Editing an antibody Fv against a Flavobacterium tetratricopeptide repeat protein

The target was a tetratricopeptide repeat protein from Flavobacterium sp. LM5, or possibly one domain of it: MIQKLKYLLLLFFANSFLLFSATQSIDSISIYQEWSNYNTKINNYSKSVHFAKKALKYSQLSKNIEAQIEQNFLVGKLYFDLKNFTEASAYFEQSLQLSLGKASDLEK

The starting Fv, with its heavy chain (HC) and light chain (LC) each numbered sequentially, was: VH: EVQLVESGGGLVQPGGSLRLSCAASGFTSSLNPIHWVRQAPGKGLEWVAYIFSEDGATSYADSVKGRFTISADTSKNTAYLQMNSLRAEDTAVYYCARSLLKGGLYFDYWGQGTLVTVSS VL: DIQMTQSPSSLSASVGDRVTITCRASQSISNELAWYQQKPGKAPKLLIYSASSLQSGVPSRFSGSRSGTDFTLTISSLQPEDFATYYCQQYNSEPLTFGQGTKVEIK

Predicted starting complex, target first:
């Protein structure tokens, strides 16, 4: 009884920590995405790219592979919309490589 | 409750310098832009600058570029406006104001303002 | 820079009147317009954002609308506390710019 309760408390504590960490990573990515979108709207493309890359950076720090796939794609899309096709291709390729790595791991 | 309190206003001669402070409470100022907006006596409102202090990104009105510097100390939840090379046309009440970036840069909370007088 | 032109510059009205203030943008700003009320010696207070959305705690007699680049603030039945100066502000682009203000005075 007492050891089972300690185990449940440890699991609650660990789960709460994981939820808190995930929430903070999502908030950081979302905040920088909003700044990127704002700067695109006002035609400040150098700041738009700066903040889009910040959102990507936080997805990498979170080590969330799904977020990294998404943020690489969004940076690529931003460069594509700006007609910088060399940079767009590089980020789309990175998104694809991460997707293929995830799919390979699941097949194992 | 969200509060913004300005300080540091006063009388200064043309060419002089002054530093304003905006102490924020009730929200995390590093994640929300803090703005300075000024109002010359009997005149309308003029946006001056903002800072996104988490990143350090700033923006300035052309009338103050090169003379004013906005900064922040996130540990004190405080923004600053360093004003150099002051001119008579900089005489105004200076408000700090908050916007939430989501939804746009409109000002949902304002401080009460601090008066800056630039006069010989 | 986007220029915001308010009209009228001032108006006189009685308690109970319907008051209309107009703000025109020099170019398209979508719905990215806010309205503020300012009383003498006080900071501005947000009334309306996104052209027509009422800020929490603002009385329902205030409303905003848009027709192209023309924006309207309406006070359906003027109250004694509504005698103030009103400003519009665009946030579509930087620099953020305000109209010159409209003073609403007692008749």
């Amino acid at each position: 009884m007492i050891q089972k309760l300690k185990y449940l408390l440890l699991l609650f504590f660990a789960n709460s920590f994981l939820l808190f960490s995930a929430t903070q990573s999502i908030d950081s990515i979302s905040i920088y995405q909003e700044w990127s979108n704002y700067n695109t709207k006002i035609n400040n493309y150098s700041k738009s790219v700066h903040f889009a890359k910040k959102a990507l950076k936080y997805s990498q720090l979170s080590k969330n592979i799904e977020a990294q796939i998404e943020q690489n794609f969004l940076v690529g899309k931003l460069y594509f919309d700006l007609k910088n096709f060399t940079e767009a291709s590089a980020y789309f390729e990175q998104s694809l490589q991460l997707s293929l790595g995830k799919a390979s791991d699941l097949e194992k | 409750e969200v509060q913004l309190v300005e300080s540091g206003g006063g009388l200064v001669q043309p060419g002089g310098s002054l530093r304003l402070s905006c102490a924020a409470s009730g929200f995390t100022s590093s994640l929300n832009p803090i703005h300075w907006v000024r109002q010359a006596p009997g005149k309308g409102l003029e946006w001056v600058a903002y800072i996104f202090s988490e990143d350090g990104a700033t923006s300035y009105a052309d009338s103050v570029k090169g003379r004013f510097t906005i900064s922040a100390d996130t540990s004190k939840n405080t923004a600053y406006l360093q004003m150099n090379s002051l001119r008579a046309e900089d005489t105004a009440v200076y408000y700090c104001a908050r916007s939430l970036l989501k939804g746009g840069l409109y000002f949902d909370y304002w401080g009460q303002g601090t008066l800056v007088t630039v006069s010989s | 820079d986007i220029q915001m032109t308010q009209s009228p510059s001032s108006l006189s009205a009685s308690v109970g009147d319907r008051v209309t203030i107009t703000c025109r943008a020099s170019q398209s700003i979508s719905n990215e317009l806010a309205w503020y009320q300012q009383k003498p010696g006080k900071a501005p207070k947000l009334l309306i954002y996104s052209a027509s959305s009422l800020q929490s705690g603002v009385p329902s007699r205030f409303s905003g609308s848009r027709s192209g680049t023309d924006f309207t603030l309406t006070i359906s039945s003027l109250q004694p506390e509504d005698f103030a100066t009103y400003y519009c502000q665009q946030y579509n682009s930087e620099p953020l710019t305000f109209g010159q203000g409209t003073k609403v005075e007692i008749k």

All structures and effects on binding here are a prediction model's presumably reasonable guesses, and none was measured.

The first step put methionine in place of HC Ala57, in CDR-H2, and predicted affinity was essentially unchanged. Alanine had rested against the target's Phe51, and the longer methionine reached target Trp35 as well. However, HC Asp55 lost its contact with target Tyr32, and HC Thr58 lost its backbone hydrogen bond to target Lys47. The gain and the losses may have cancelled. The starting design remained the reference, meaning the best design so far and the base for the next edit.

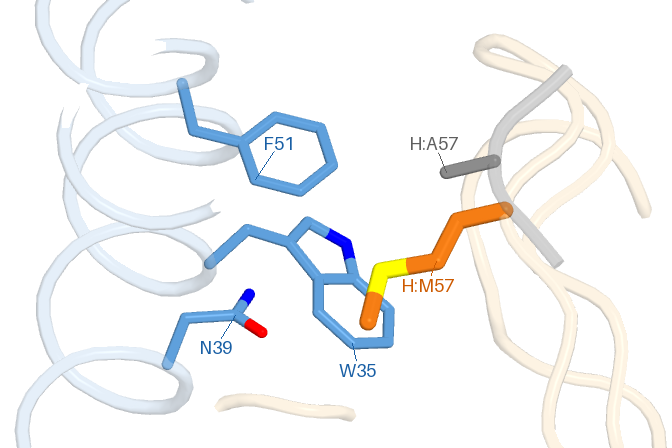
Methionine (orange) in place of HC Ala57 (gray), with target Trp35, Asn39 and Phe51 in blue. In every panel, a dashed line is a polar contact in that particular model; only those that persist from model to model count as bonds in the text.

Arginine in place of LC Ser93, in CDR-L3, came out level with the reference in the prediction. Serine had only grazed the target's Ile42, and arginine did no more, finding no partner for its charge. Elsewhere, HC Lys102 met target Glu34 while HC Ala57 parted from target Phe51. The edit was not kept.

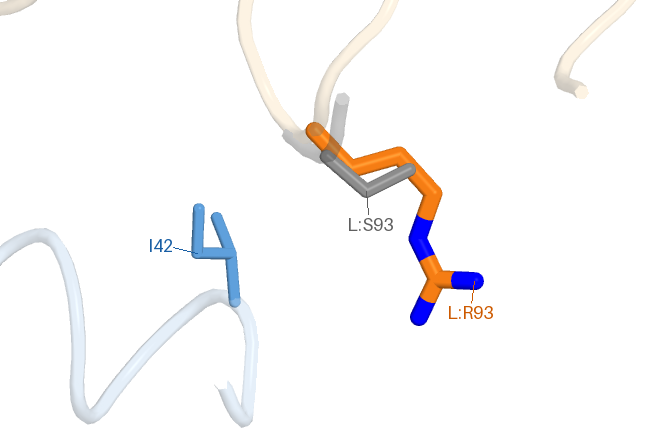
Arginine in place of LC Ser93, beside target Ile42.

Next came tyrosine in place of HC Asp55, in CDR-H2, which made a far poorer predicted binder. The aspartate had lain against the target's Tyr32, His50 and Phe51, with a hydrogen bond to His50 and a salt bridge to Lys54. The variant could not be placed reliably on the target, so its contacts were unknown. A bulky, neutral ring was probably a poor substitute for a small carboxylate with those polar partners. Aspartate stayed.

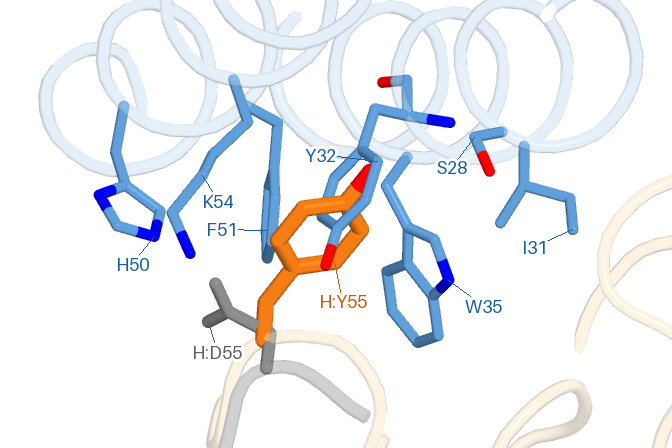
Tyrosine in place of HC Asp55, overlaid on the reference pose near target Tyr32, His50, Phe51 and Lys54.

With lysine in place of LC Glu32, in CDR-L1, predicted affinity was lower. Glutamate had sat against the target's Lys41 and formed a salt bridge with it. No dependable structure emerged for the new complex, but reversing the charge would be expected to turn that attraction into repulsion. The reference kept its glutamate.

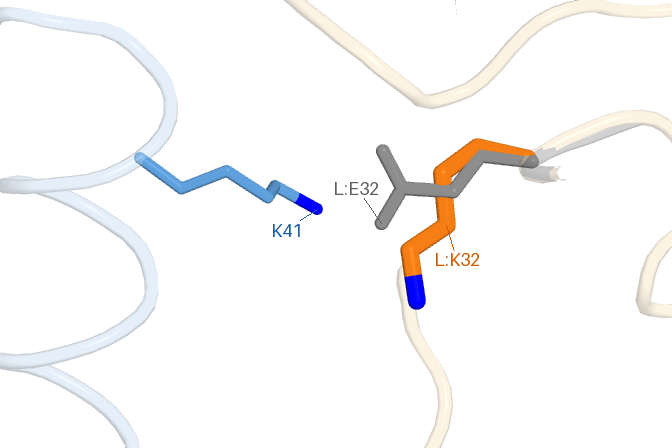
Lysine in place of LC Glu32, overlaid on the reference pose beside target Lys41.

Aspartate in place of HC Leu101, in CDR-H3, was computed to be strongly unfavorable. Leucine had nestled against the target's Glu34, Trp35 and Tyr38, whereas the variant's position on the target was uncertain. A carboxylate here would probably give up water to sit beside aromatic rings, and it would also face the like charge of Glu34. The edit was dropped.

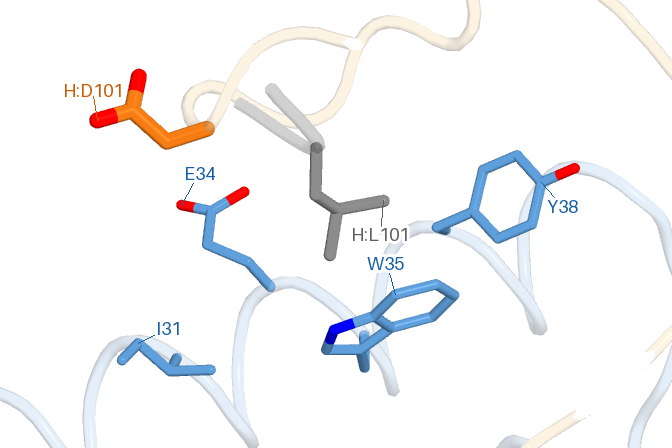
Aspartate in place of HC Leu101, overlaid on the reference pose with target Ile31, Glu34, Trp35 and Tyr38.

The following step tried tryptophan in place of LC Tyr91, in CDR-L3, and was computed to be about neutral. Tyrosine had made only glancing contact with the target's Lys41, while tryptophan formed a backbone hydrogen bond with it. An added bond need not bring a net gain, since the groups involved can otherwise bond to water. The reference did not change.

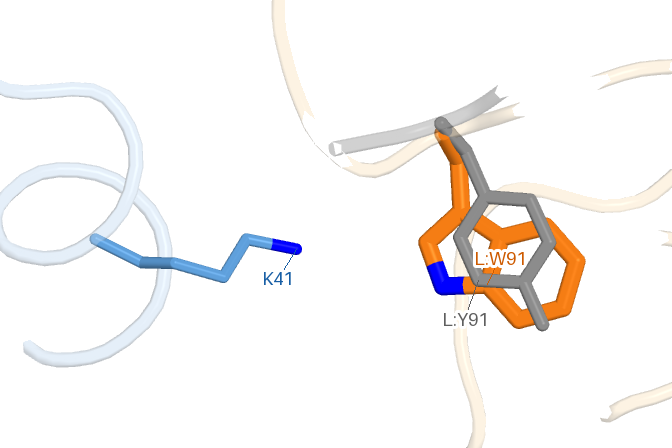
Tryptophan in place of LC Tyr91, beside target Lys41.

Asparagine in place of LC Ser93 came out ahead in the prediction. Where serine had scarcely reached the target's Ile42, asparagine settled against it. Since arginine had not made this contact, the benefit probably came from the fit of a compact, slightly larger side chain rather than from length alone. The design with LC Asn93 became the reference.

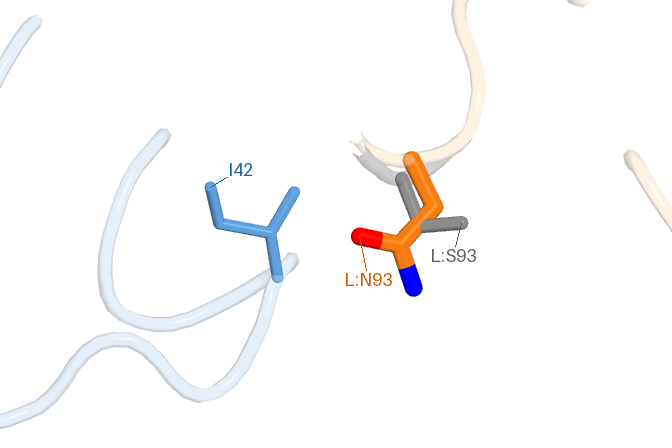
Asparagine in place of LC Ser93, beside target Ile42.

Predicted affinity was much lower with glycine in place of HC Tyr50, in CDR-H2. The tyrosine had leaned on the target's Trp35, and without it the model found no trustworthy arrangement of the complex. Removing the whole ring may have left a hollow beside Trp35, and glycine's flexibility may also have loosened the strand leading into the loop. Tyrosine was retained.

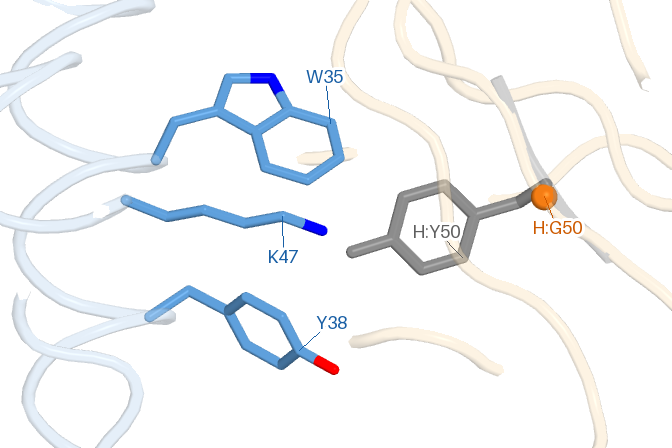
Glycine in place of HC Tyr50, overlaid on the reference pose with target Trp35, Tyr38 and Lys47.

Isoleucine in place of HC Pro33, in CDR-H1, gave a better predicted binder. Both side chains touched the target's Trp35, but the surrounding contacts shifted. HC Leu105 now met Trp35, HC Leu101 gained a backbone hydrogen bond to it, and HC Tyr50 left it to form a hydrogen bond with target Lys47. HC Leu31 and HC Phe52 both lost contact with target Ile31. Exchanging the rigid proline for a branched hydrophobic residue may have let the loops close more comfortably around the tryptophan. HC Ile33 joined LC Asn93 in the reference.

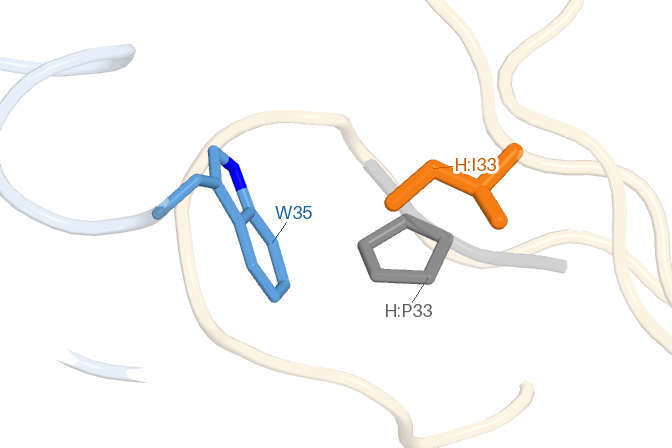
Isoleucine in place of HC Pro33, beside target Trp35.

Histidine in place of HC Leu101 came out behind in the prediction. In this reference, leucine touched the target's Tyr32 and made a backbone hydrogen bond to Trp35. Histidine preserved the bond but lost the Tyr32 contact. Together with the aspartate result, this suggested that the aromatic surface here was better served by a nonpolar side chain than by a polar or charged one. Leucine stayed.

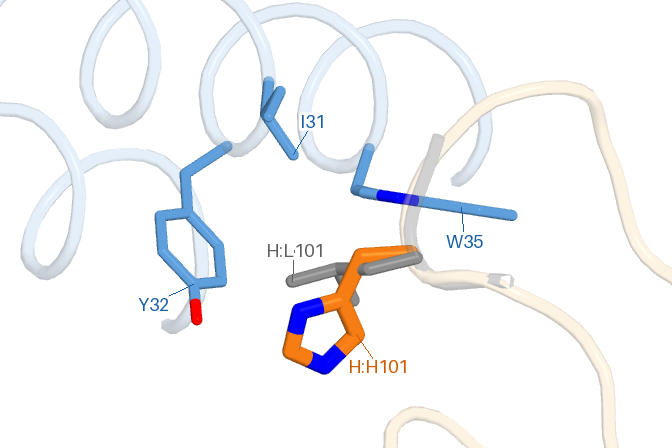
Histidine in place of HC Leu101, with target Ile31, Tyr32 and Trp35.

Another step put valine in place of HC Asp55, and predicted affinity was far lower. Aspartate had hydrogen-bonded to the target's His50 and lain against both His50 and Lys54. The variant was modelled in a different pose, with valine among target Phe73, Lys77, Phe80 and Phe92. These contacts belonged to another site and did not strengthen the original one. As with tyrosine, losing the carboxylate seemed to remove an important anchor, and the edit was discarded.

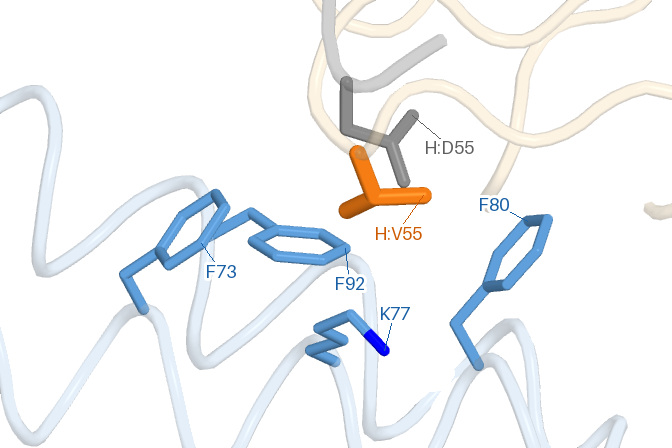
Valine in place of HC Asp55, with the reference binder overlaid on the variant's pose near target Phe73, Lys77, Phe80 and Phe92.

Valine in place of HC Ala57 was computed to be favorable. Alanine had reached only the target's Phe51, whereas valine fitted against Lys47, His50 and Phe51. HC Lys102 also gained a contact with target Ile31, although HC Tyr50 gave up its hydrogen bond to target Lys47. A short, branched side chain apparently filled the nearby space better than the long methionine had, though methionine was tried on an earlier reference. HC Val57 was carried forward with HC Ile33 and LC Asn93.

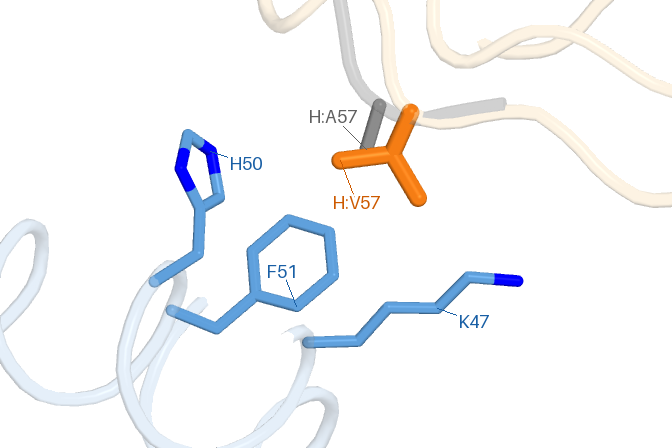
Valine in place of HC Ala57, with target Lys47, His50 and Phe51.

With phenylalanine in place of LC Glu94, in CDR-L3, the design came out far behind in the prediction. Glutamate had formed a hydrogen bond with the target's Tyr38 while lying along Tyr38 and Ile42. The model could not settle on a position for the variant. Phenylalanine offers hydrophobic surface but cannot replace that hydrogen bond, and its ring may also have been too wide for the space. Glutamate was kept.

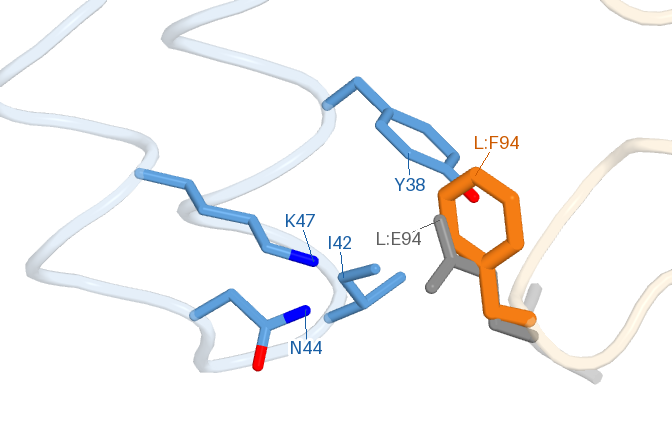
Phenylalanine in place of LC Glu94, overlaid on the reference pose with target Tyr38, Ile42, Asn44 and Lys47.

Arginine in place of HC Leu105, in CDR-H3, produced a poorer predicted binder. Like leucine, it touched the target's Trp35 and Tyr38. Farther away, HC Tyr50 regained target Trp35, and HC Phe52 and HC Asp55 met target Tyr32. However, HC Asp55 no longer pressed against target Phe51 and Lys54, and HC Val57 lost target His50. Accommodating the long, charged side chain may have shifted CDR-H2 into a less suitable fit. The reference was unchanged.

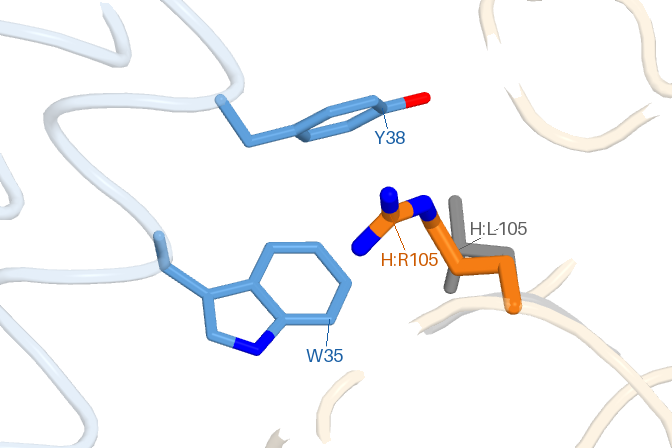
Arginine in place of HC Leu105, with the reference binder overlaid on the variant's pose near target Trp35 and Tyr38.

With isoleucine in place of HC Leu105, predicted affinity was much lower. Contact with the target's Trp35 and Tyr38 persisted, and the only loss was between HC Asp55 and target Phe51. The contacts did not explain so large an effect. Isoleucine branches closer to the backbone than leucine does, which might have mattered to the shape of the loop. The edit was set aside.

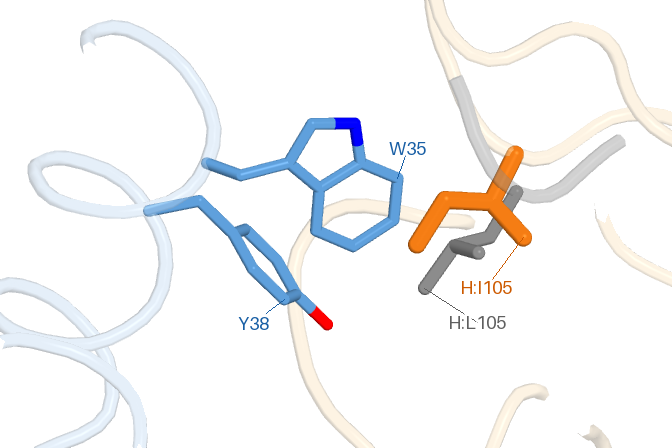
Isoleucine in place of HC Leu105, with target Trp35 and Tyr38.

Proline in place of HC Leu105 was computed to be highly unfavorable. It kept leucine's contact with the target's Trp35 but not with Tyr38, and LC Glu32 lost its salt bridge to target Lys41. HC Asp55 stopped resting on target Phe51 and Lys54 and instead touched and hydrogen-bonded to target Tyr32, which HC Leu31 also reached. Proline's short reach and constrained backbone probably disturbed the fit of both chains. Leucine remained.

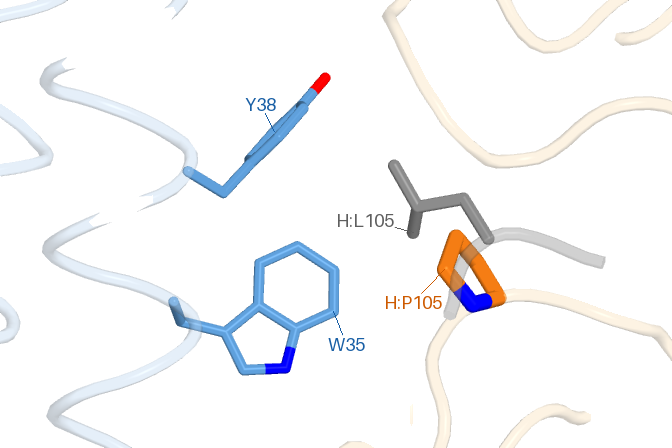
Proline in place of HC Leu105, with target Trp35 and Tyr38.

The best design overall carried isoleucine in place of HC Pro33, valine in place of HC Ala57 and asparagine in place of LC Ser93. It was a far better predicted binder than the starting Fv, and its interface was modelled with confidence. Its sequence was: VH: EVQLVESGGGLVQPGGSLRLSCAASGFTSSLNIIHWVRQAPGKGLEWVAYIFSEDGVTSYADSVKGRFTISADTSKNTAYLQMNSLRAEDTAVYYCARSLLKGGLYFDYWGQGTLVTVSS VL: DIQMTQSPSSLSASVGDRVTITCRASQSISNELAWYQQKPGKAPKLLIYSASSLQSGVPSRFSGSRSGTDFTLTISSLQPEDFATYYCQQYNNEPLTFGQGTKVEIK

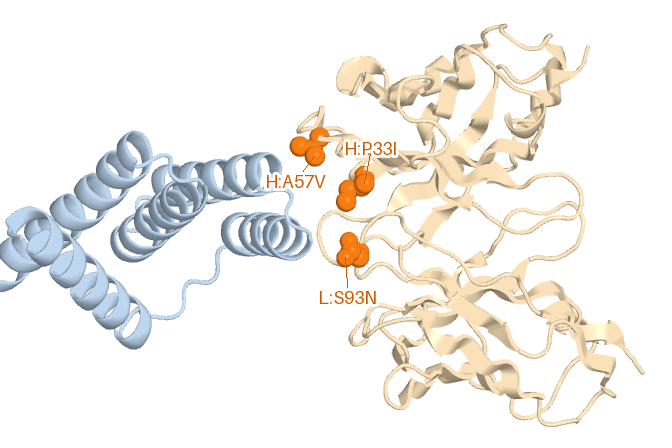
The whole final complex, with the target in pale blue, the binder in pale orange and the side chains that differ from the start as orange spheres.

Against this target, the predictions favored well-fitted hydrophobic side chains around its aromatic Trp35, Tyr38 and Phe51. HC Ile33, Phe52 and Leu105 surrounded target Trp35, with HC Leu105 also covering Tyr38, and HC Phe52 and Val57 covering Phe51. Shape mattered as well as hydrophobicity: compact valine suited HC position 57, and leucine was preferred at HC position 105 even over its isomer. Leucine was also the best residue tried at HC position 101, while a modestly sized asparagine at LC position 93 reached target Ile42.

Around that core, the predictions favored keeping the acidic residues that had specific partners: HC Asp55 for target His50 and Lys54, LC Glu32 for target Lys41, and LC Glu94 for target Tyr38. Backbone hydrogen bonds also joined HC Thr58 to target Lys47 and LC Asn92 to target Lys41. The predictions disfavored exchanging those acids for hydrophobic, aromatic or oppositely charged residues, putting polar or charged side chains at the two CDR-H3 leucines tried, introducing proline at HC position 105, and stripping HC Tyr50 down to glycine. Added bulk alone brought no computed benefit, and the predicted gains came from small increases in size next to the target's hydrophobic residues.